The target is the cell wall hydrolase SleB domain-containing protein from Bacillota.

Target sequence: MATYGEPIANKGKDKWDLSEFKGRDSVDLLARMIYSEAEGEEYVGKQGVAHVAKNRKADGRFGETYEEVLLAESQFEGMTTKRAREPDLGSQAWKESLSIASNMAKQHNPIGNRLYFLPNKPKSSKAKDILQLGNHWFFNY

Starting minibinder: MDDILVYRVANLFARYGSTFTEEDLLEIARAGGVSESIARKIISEAPSPSEQGDAYLDYMEKNGYSDEDVDRFLEKIEEIIKEKRSQ

A model of the two together, with the target as the first chain:
Amino acid sequence: MATYGEPIANKGKDKWDLSEFKGRDSVDLLARMIYSEAEGEEYVGKQGVAHVAKNRKADGRFGETYEEVLLAESQFEGMTTKRAREPDLGSQAWKESLSIASNMAKQHNPIGNRLYFLPNKPKSSKAKDILQLGNHWFFNY
Amino acid sequence: MDDILVYRVANLFARYGSTFTEEDLLEIARAGGVSESIARKIISEAPSPSEQGDAYLDYMEKNGYSDEDVDRFLEKIEEIIKEKRSQ
Repeated sequence: MATYGEPIANKGKDKWDLSEFKGRDSVDLLARMIYSEAEGEEYVGKQGVAHVAKNRKADGRFGETYEEVLLAESQFEGMTTKRAREPDLGSQAWKESLSIASNMAKQHNPIGNRLYFLPNKPKSSKAKDILQLGNHWFFNY
Repeated sequence: MDDILVYRVANLFARYGSTFTEEDLLEIARAGGVSESIARKIISEAPSPSEQGDAYLDYMEKNGYSDEDVDRFLEKIEEIIKEKRSQ
């Protein structure tokens, strides 16, 4: 069994410094993102957040690998938190996050081709295809 | 205007907007070249600080601001957040 979610030291003062995540398994990184961004969401909400990362990887403008996509500055703010570095491995939320991350090819995609999400309804005049799942608003520009 | 830049600003305001003082917000606006009077109008009219980012970006796009202006706006936001996190 692969070991995912092991505590990651924050060696610097700047929590936006994600350098300690580099080189890690994509399943590990994706699970940490889902957990940190959607810990309190229902399973479908976790699937939604996961598919933003998958859609961005396929798009190419956000990076070509999950590592590049997930560690891009100011994109997945959950990655800067203690929840991403030290997930509660015994929690149902972690188990769901890891299950989704390890099986992305077979996961239901509840957000279609949407590339963005916010914790509040987007107010930009450019925002379109807005879909709420739980506490997240998925959309495109 | 670059959609990725628009999102970065919106996301940071959604996450950190409630932590910005009025002085922070005016400093951010100044960095992007937005006048104090427009910034104060956005501050007073937005439903909450976390939703101000979209209002700024819509204003900037409508009024012909460049991606470089948005970059400076974004850089100031990140600078202020980083300073707050180091205190």

All structures and mutation effects described here were computed, and none was measured in an experiment.

## Step 1: Arg8→Met + Asp54→Glu

Arg8→Met + Asp54→Glu improved predicted binding over the starting design. In the binder's first helix, Met8 lay against target Ser74, as the arginine had. In its fourth helix, Glu54 kept the aspartate's hydrogen bonds to the backbone of target Lys123 and Ser124, and the longer side chain also reached Pro122. Binder Asn11 gained a hydrogen bond to the backbone of target Gln75. Either mutation could have been responsible, and the pair became the reference.

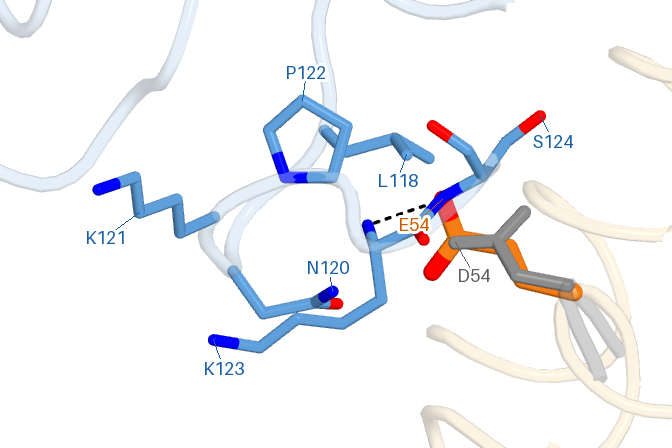
Asp54→Glu beside target Pro122, Lys123 and Ser124, with the old side chain in gray, the new one in orange and target residues in blue. The close-ups each come from a single predicted structure, whose polar contacts are dashed; the text counts only contacts that most of the models share.

## Step 2: Arg15→Lys

With Arg15→Lys, the modelled interaction got weaker. Lysine kept this first-helix position's contact with target Glu77 and formed a salt bridge with Glu37. However, binder Tyr7 and Asn11 both lost contact with target Gln75, and binder Asp58 lost its hydrogen bond to the target's Ser125 backbone. Preserving the charge was apparently not enough, so Arg15 stayed.

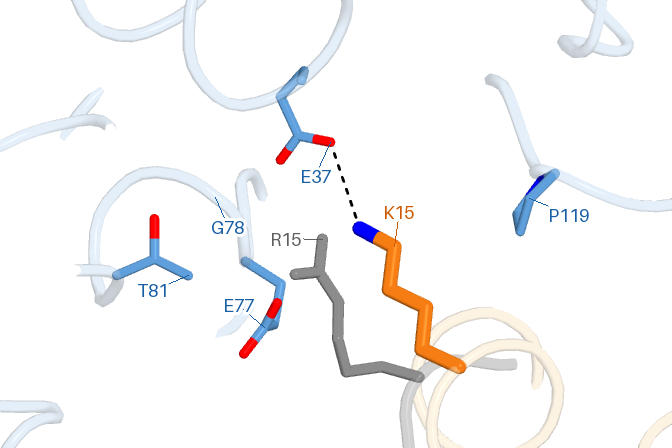
Arg15→Lys near target Glu37 and Glu77.

## Step 3: Arg15→Phe + Glu61→Ser + Arg85→His

Predicted binding was greatly reduced by Arg15→Phe + Glu61→Ser + Arg85→His, and the binder could not be placed reliably. The original residues had touched target Glu77, Lys126 and Trp16, respectively. Removing charges that complemented the first two may have hurt, but the individual effects could not be separated.

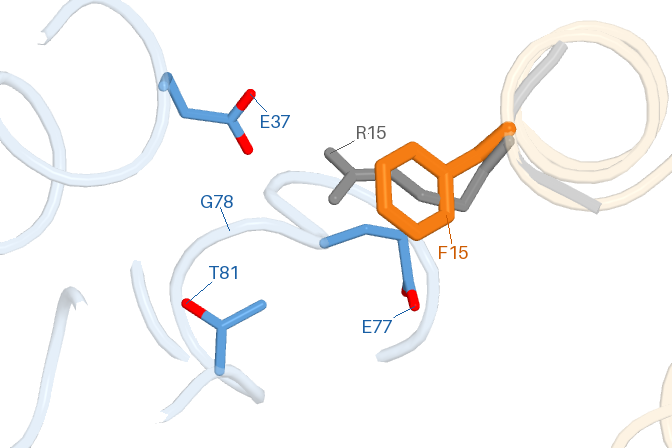
Arg15→Phe near target Glu37 and Glu77, with the variant laid onto the reference pose.

## Step 4: Ile4→Phe

The Ile4→Phe variant was predicted to bind far more weakly. Isoleucine had rested against target Arg61 and Phe62, whereas the ring touched Phe62 and Gln75. Further along the helix, binder Met8, Ala10 and Asn11 each lost a contact, suggesting that the extra bulk disturbed how the helix sat.

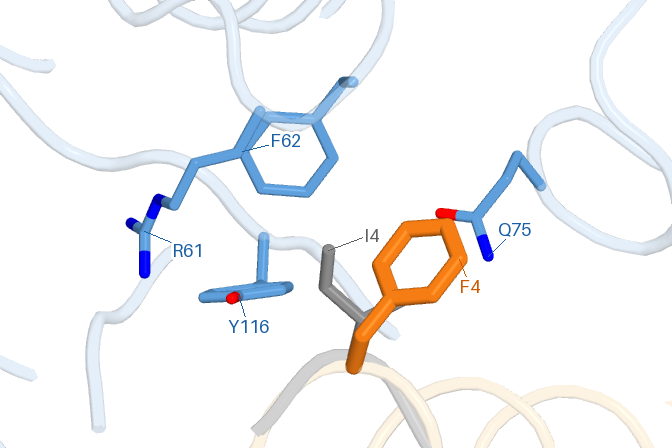
Ile4→Phe among target Arg61, Phe62 and Gln75.

## Step 5: Val6→Met + Glu51→Asp + Asp58→Glu

Val6→Met + Glu51→Asp + Asp58→Glu made predicted binding much weaker. Met6 still touched target Tyr141, and Asp51 added a salt bridge to the existing contact with target Lys123. But Asp58 had hydrogen-bonded to target Ser124 and Ser125, and Glu58 found no lasting partner. Binder Met1 and Asp3 also let go of target Lys126. Together, these losses plausibly outweighed the new salt bridge.

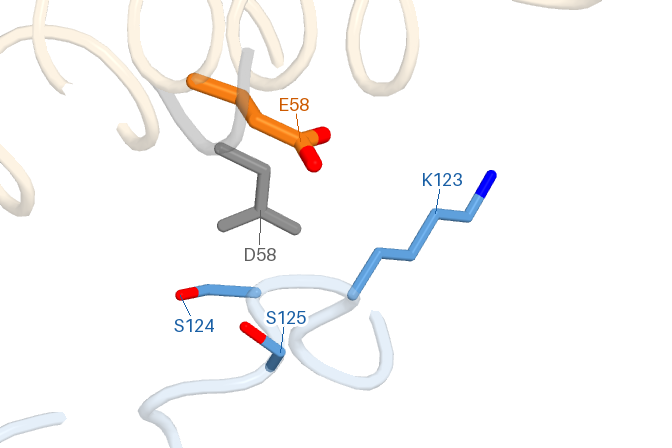
Asp58→Glu beside target Ser124 and Ser125.

## Step 6: Ala14→Ser + Glu54→Ser

After Ala14→Ser + Glu54→Ser, predicted binding fell sharply and no dependable binding mode emerged. Ala14 had offered a small nonpolar surface to target Pro119, while Glu54 had run along target Pro122 to Ser124. Serine might have been too polar for the first site, too short for the second, or both.

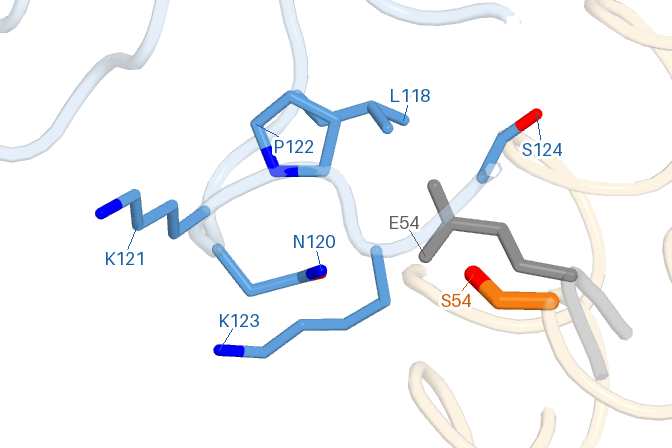
Glu54→Ser beside target Pro122 to Ser124, with the variant superimposed on the reference pose.

## Step 7: Leu12→Trp

Leu12→Trp weakened the modelled interaction. Leucine had touched target Ser74 and Glu77. Tryptophan hydrogen-bonded to Ser74 and reached target Trp16, but it gave up Glu77, and binder Tyr16 lost its hydrogen bond to that same glutamate. The large ring seemed to gain its contacts at the expense of more useful ones.

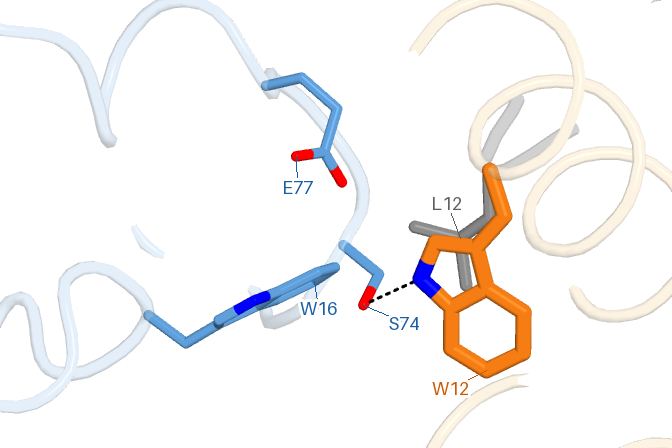
Leu12→Trp among target Trp16, Ser74 and Glu77.

## Step 8: Glu54→Lys + Glu61→Tyr

Predicted binding was far weaker with Glu54→Lys + Glu61→Tyr, and the binder's position became uncertain. These fourth-helix glutamates had faced target Lys123 and Lys126. Reversing one charge and removing the other probably made the helix a poor match for that positively charged loop.

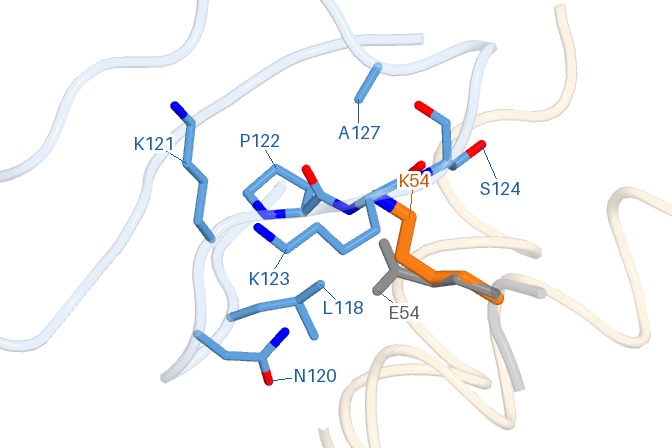
Glu54→Lys near target Lys121 and Lys123, with the variant laid onto the reference pose.

## Step 9: Ser50→Gln

With Ser50→Gln, the binder was predicted to bind more tightly. The serine, in the fourth helix, had only grazed target Asn120. Glutamine lay against target Leu118 and Asn120 and hydrogen-bonded to both the side chain and the backbone of Asn120, so its length and amide group likely filled an unused site. Binder Glu61 also gained a salt bridge with target Lys126, although Glu54 lost a hydrogen bond. This variant became the reference.

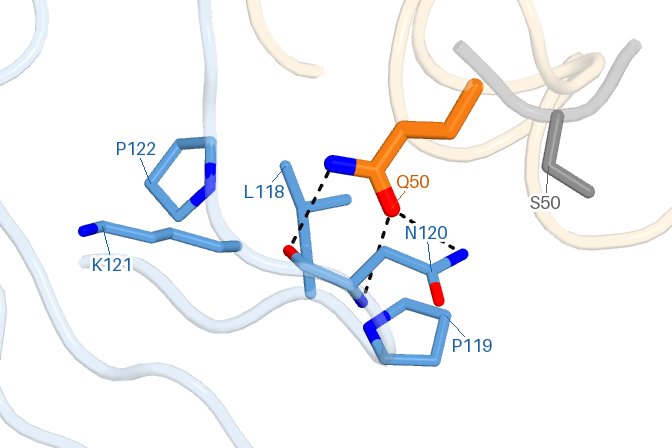
Ser50→Gln beside target Leu118 and Asn120.

## Step 10: Glu54→Ser + Asp58→Glu

The modelled interaction got much weaker with Glu54→Ser + Asp58→Glu. This time Glu58 preserved the aspartate's contacts with target Ser124 and Ser125. Ser54, however, merely touched target Lys123, losing the backbone hydrogen bond there and the contacts with Pro122 and Ser124. Binder Gln50 also lost part of its hold. The contacts pointed toward the shortened residue 54, though neither mutation was tested alone.

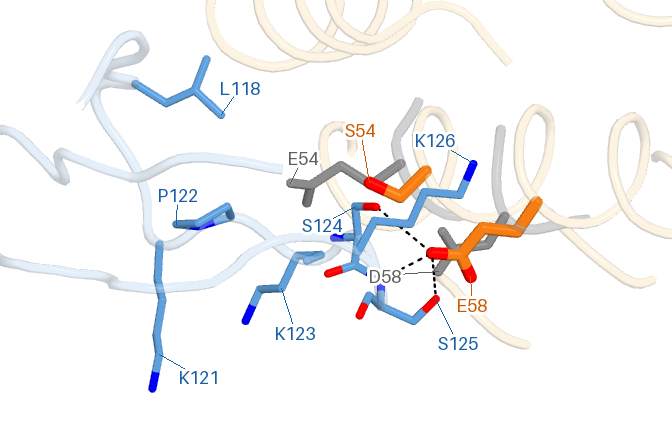
Glu54→Ser + Asp58→Glu along target Pro122 to Ser125.

## Step 11: Asp3→Pro

Asp3→Pro greatly reduced predicted binding. Near the start of the first helix, proline still touched target Tyr141 but could not replace the aspartate's salt bridge with target Lys126. Binder Asp58 also lost a hydrogen bond to target Ser125. The missing charge was a likely cause, with proline's rigid backbone possibly contributing.

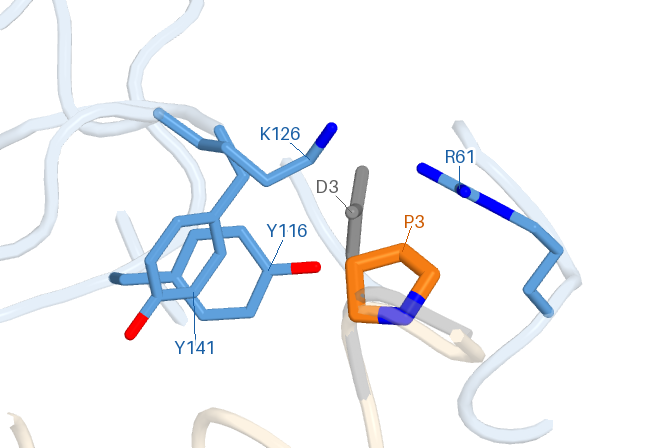
Asp3→Pro near target Lys126 and Tyr141.

## Step 12: Asp58→Gln

Asp58→Gln alone left predicted binding far weaker, with no trustworthy placement of the binder. Aspartate had touched target Ser124 and hydrogen-bonded to the side chain and backbone of Ser125. Glutamine is longer and neutral. Since both variants carrying Glu58 had also fared badly, length may have mattered as well as charge.

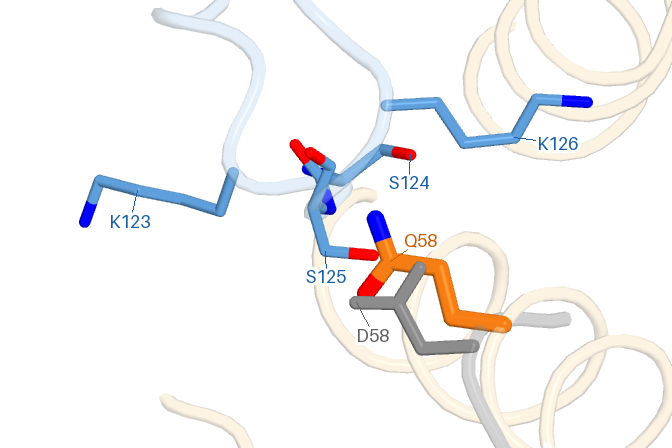
Asp58→Gln beside target Ser124 and Ser125, with the variant superimposed on the reference pose.

## Step 13: Ala10→Leu + Glu61→Asn

The Ala10→Leu + Glu61→Asn variant was predicted to bind much more weakly. Ala10 had sat against target Leu118, but Leu10 touched Tyr141 instead. Asn61 lost the salt bridge to target Lys126 and gained nothing stable in return, while binder Glu54 and Asp58 also shed contacts. Crowding at position 10 or the lost charge could have shifted the binder.

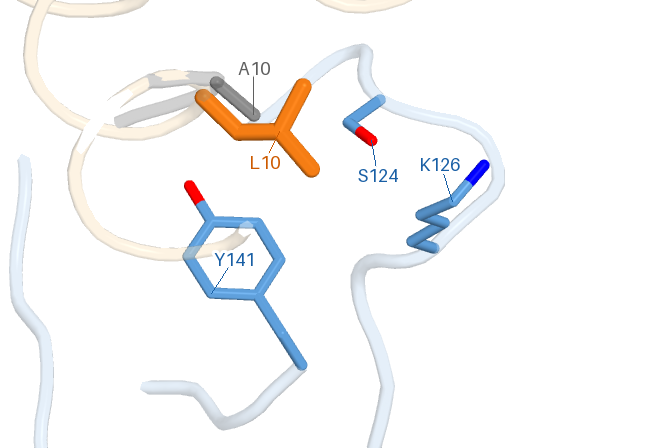
Ala10→Leu near target Tyr141, with the reference binder laid onto the new pose.

## Step 14: Leu12→Phe + Glu51→Leu + Glu61→Phe

Leu12→Phe + Glu51→Leu + Glu61→Phe caused a large drop in predicted binding. Phe12 kept target Ser74 but lost the leucine's contacts with Trp16 and Glu77. The other two mutations removed salt bridges to target Lys123 and Lys126. Binder Asn11 also lost its hydrogen bonds to the backbone of target Ser74 and Gln75. The added hydrophobic surface apparently did not make up for these polar interactions.

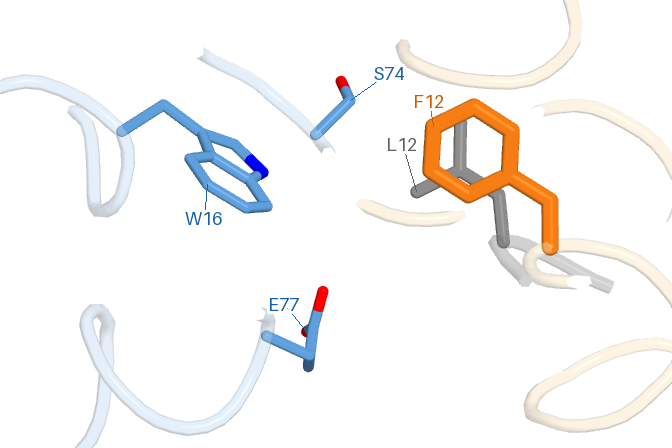
Leu12→Phe among target Trp16, Ser74 and Glu77.

## Step 15: Tyr7→Leu + Arg15→Glu + Glu54→Lys

With Tyr7→Leu + Arg15→Glu + Glu54→Lys, predicted binding was greatly reduced and the modelled arrangement was unreliable. Tyr7 had touched target Gln75, Tyr116, Leu118 and Tyr141 and hydrogen-bonded to the Phe117 backbone, which leucine's side chain cannot do. In the reference pose, the two charge reversals would also put like charges near target Glu77 and Lys123. Any of the three could have hurt.

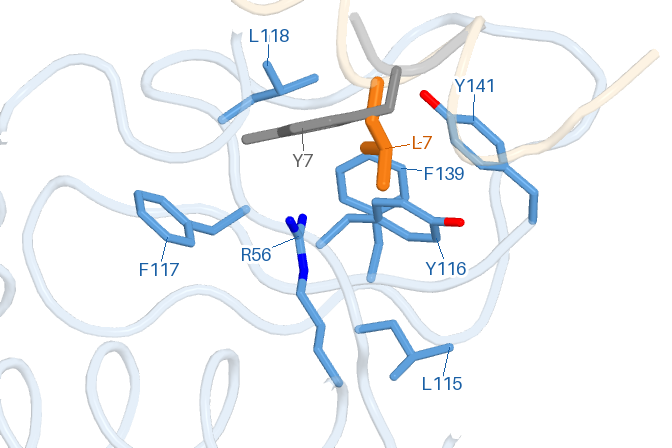
Tyr7→Leu near target Tyr116, Phe117 and Leu118, with the variant laid onto the reference pose.

## Step 16: Ala10→Val + Glu78→Gln + Lys82→Arg

Predicted binding was stronger with Ala10→Val + Glu78→Gln + Lys82→Arg. Val10 kept the alanine's contact with target Leu118. In the fifth helix, Glu78 had sat close to the like-charged target Glu73, whereas neutral Gln78 hydrogen-bonded to it and kept the bond to Ser74. Arg82 formed a salt bridge with target Asp14, which the lysine had hardly reached. Better charge matching was a plausible explanation, though no mutation was isolated. All three were kept.

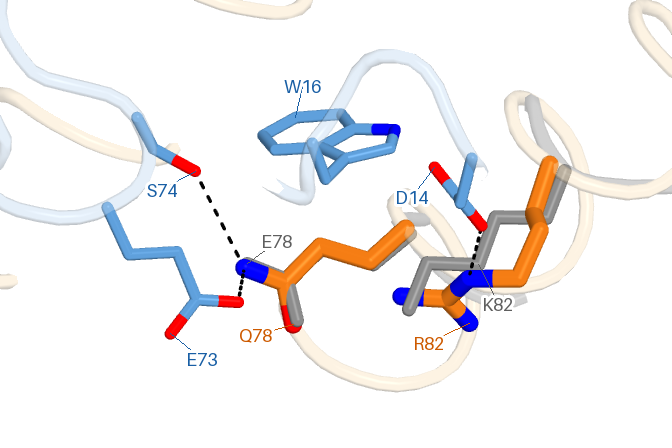
Glu78→Gln + Lys82→Arg near target Asp14, Glu73 and Ser74.

## The resulting design

The best design combined Arg8→Met + Ala10→Val + Ser50→Gln + Asp54→Glu + Glu78→Gln + Lys82→Arg. It was predicted to bind far more tightly than the starting design, with a confidently modelled interface.

Final sequence: MDDILVYMVVNLFARYGSTFTEEDLLEIARAGGVSESIARKIISEAPSPQEQGEAYLDYMEKNGYSDEDVDRFLEKIQEIIREKRSQ

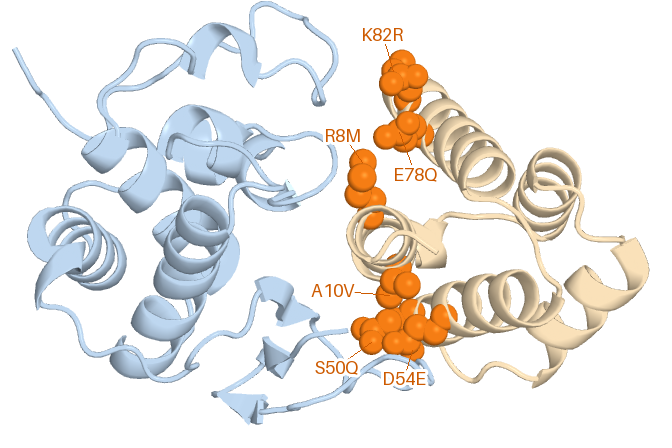
The final complex, with the target in pale blue, the binder in pale orange and side chains that differ from the start as orange spheres.

## What this target wants from a binder

On the binder's first helix, the predictions favored closely fitted side chains: Ile4 against target Arg61 and Phe62, a small nonpolar residue 10 against Leu118, and Leu12 against Trp16, Ser74 and Glu77. Binder Tyr7 and Asn11 supplied hydrogen bonds to the target backbone, and arginine did better than lysine at position 15, beside target Glu37 and Glu77.

The target's lysine-rich loop was best matched by acidic residues at binder positions 3, 51, 54, 58 and 61, particularly a short aspartate at 58, together with Gln50 reaching target Asn120. On the fifth helix, the favored combination placed a neutral amide at 78 beside target Glu73 and an arginine at 82 beside target Asp14.

The predictions argued against aromatic rings at binder positions 4 and 12, proline at 3 and glutamine at 58. With less certainty, because those mutations came in groups, they also disfavored serine or lysine at 54 and removing the other negative charges that faced the target's lysines.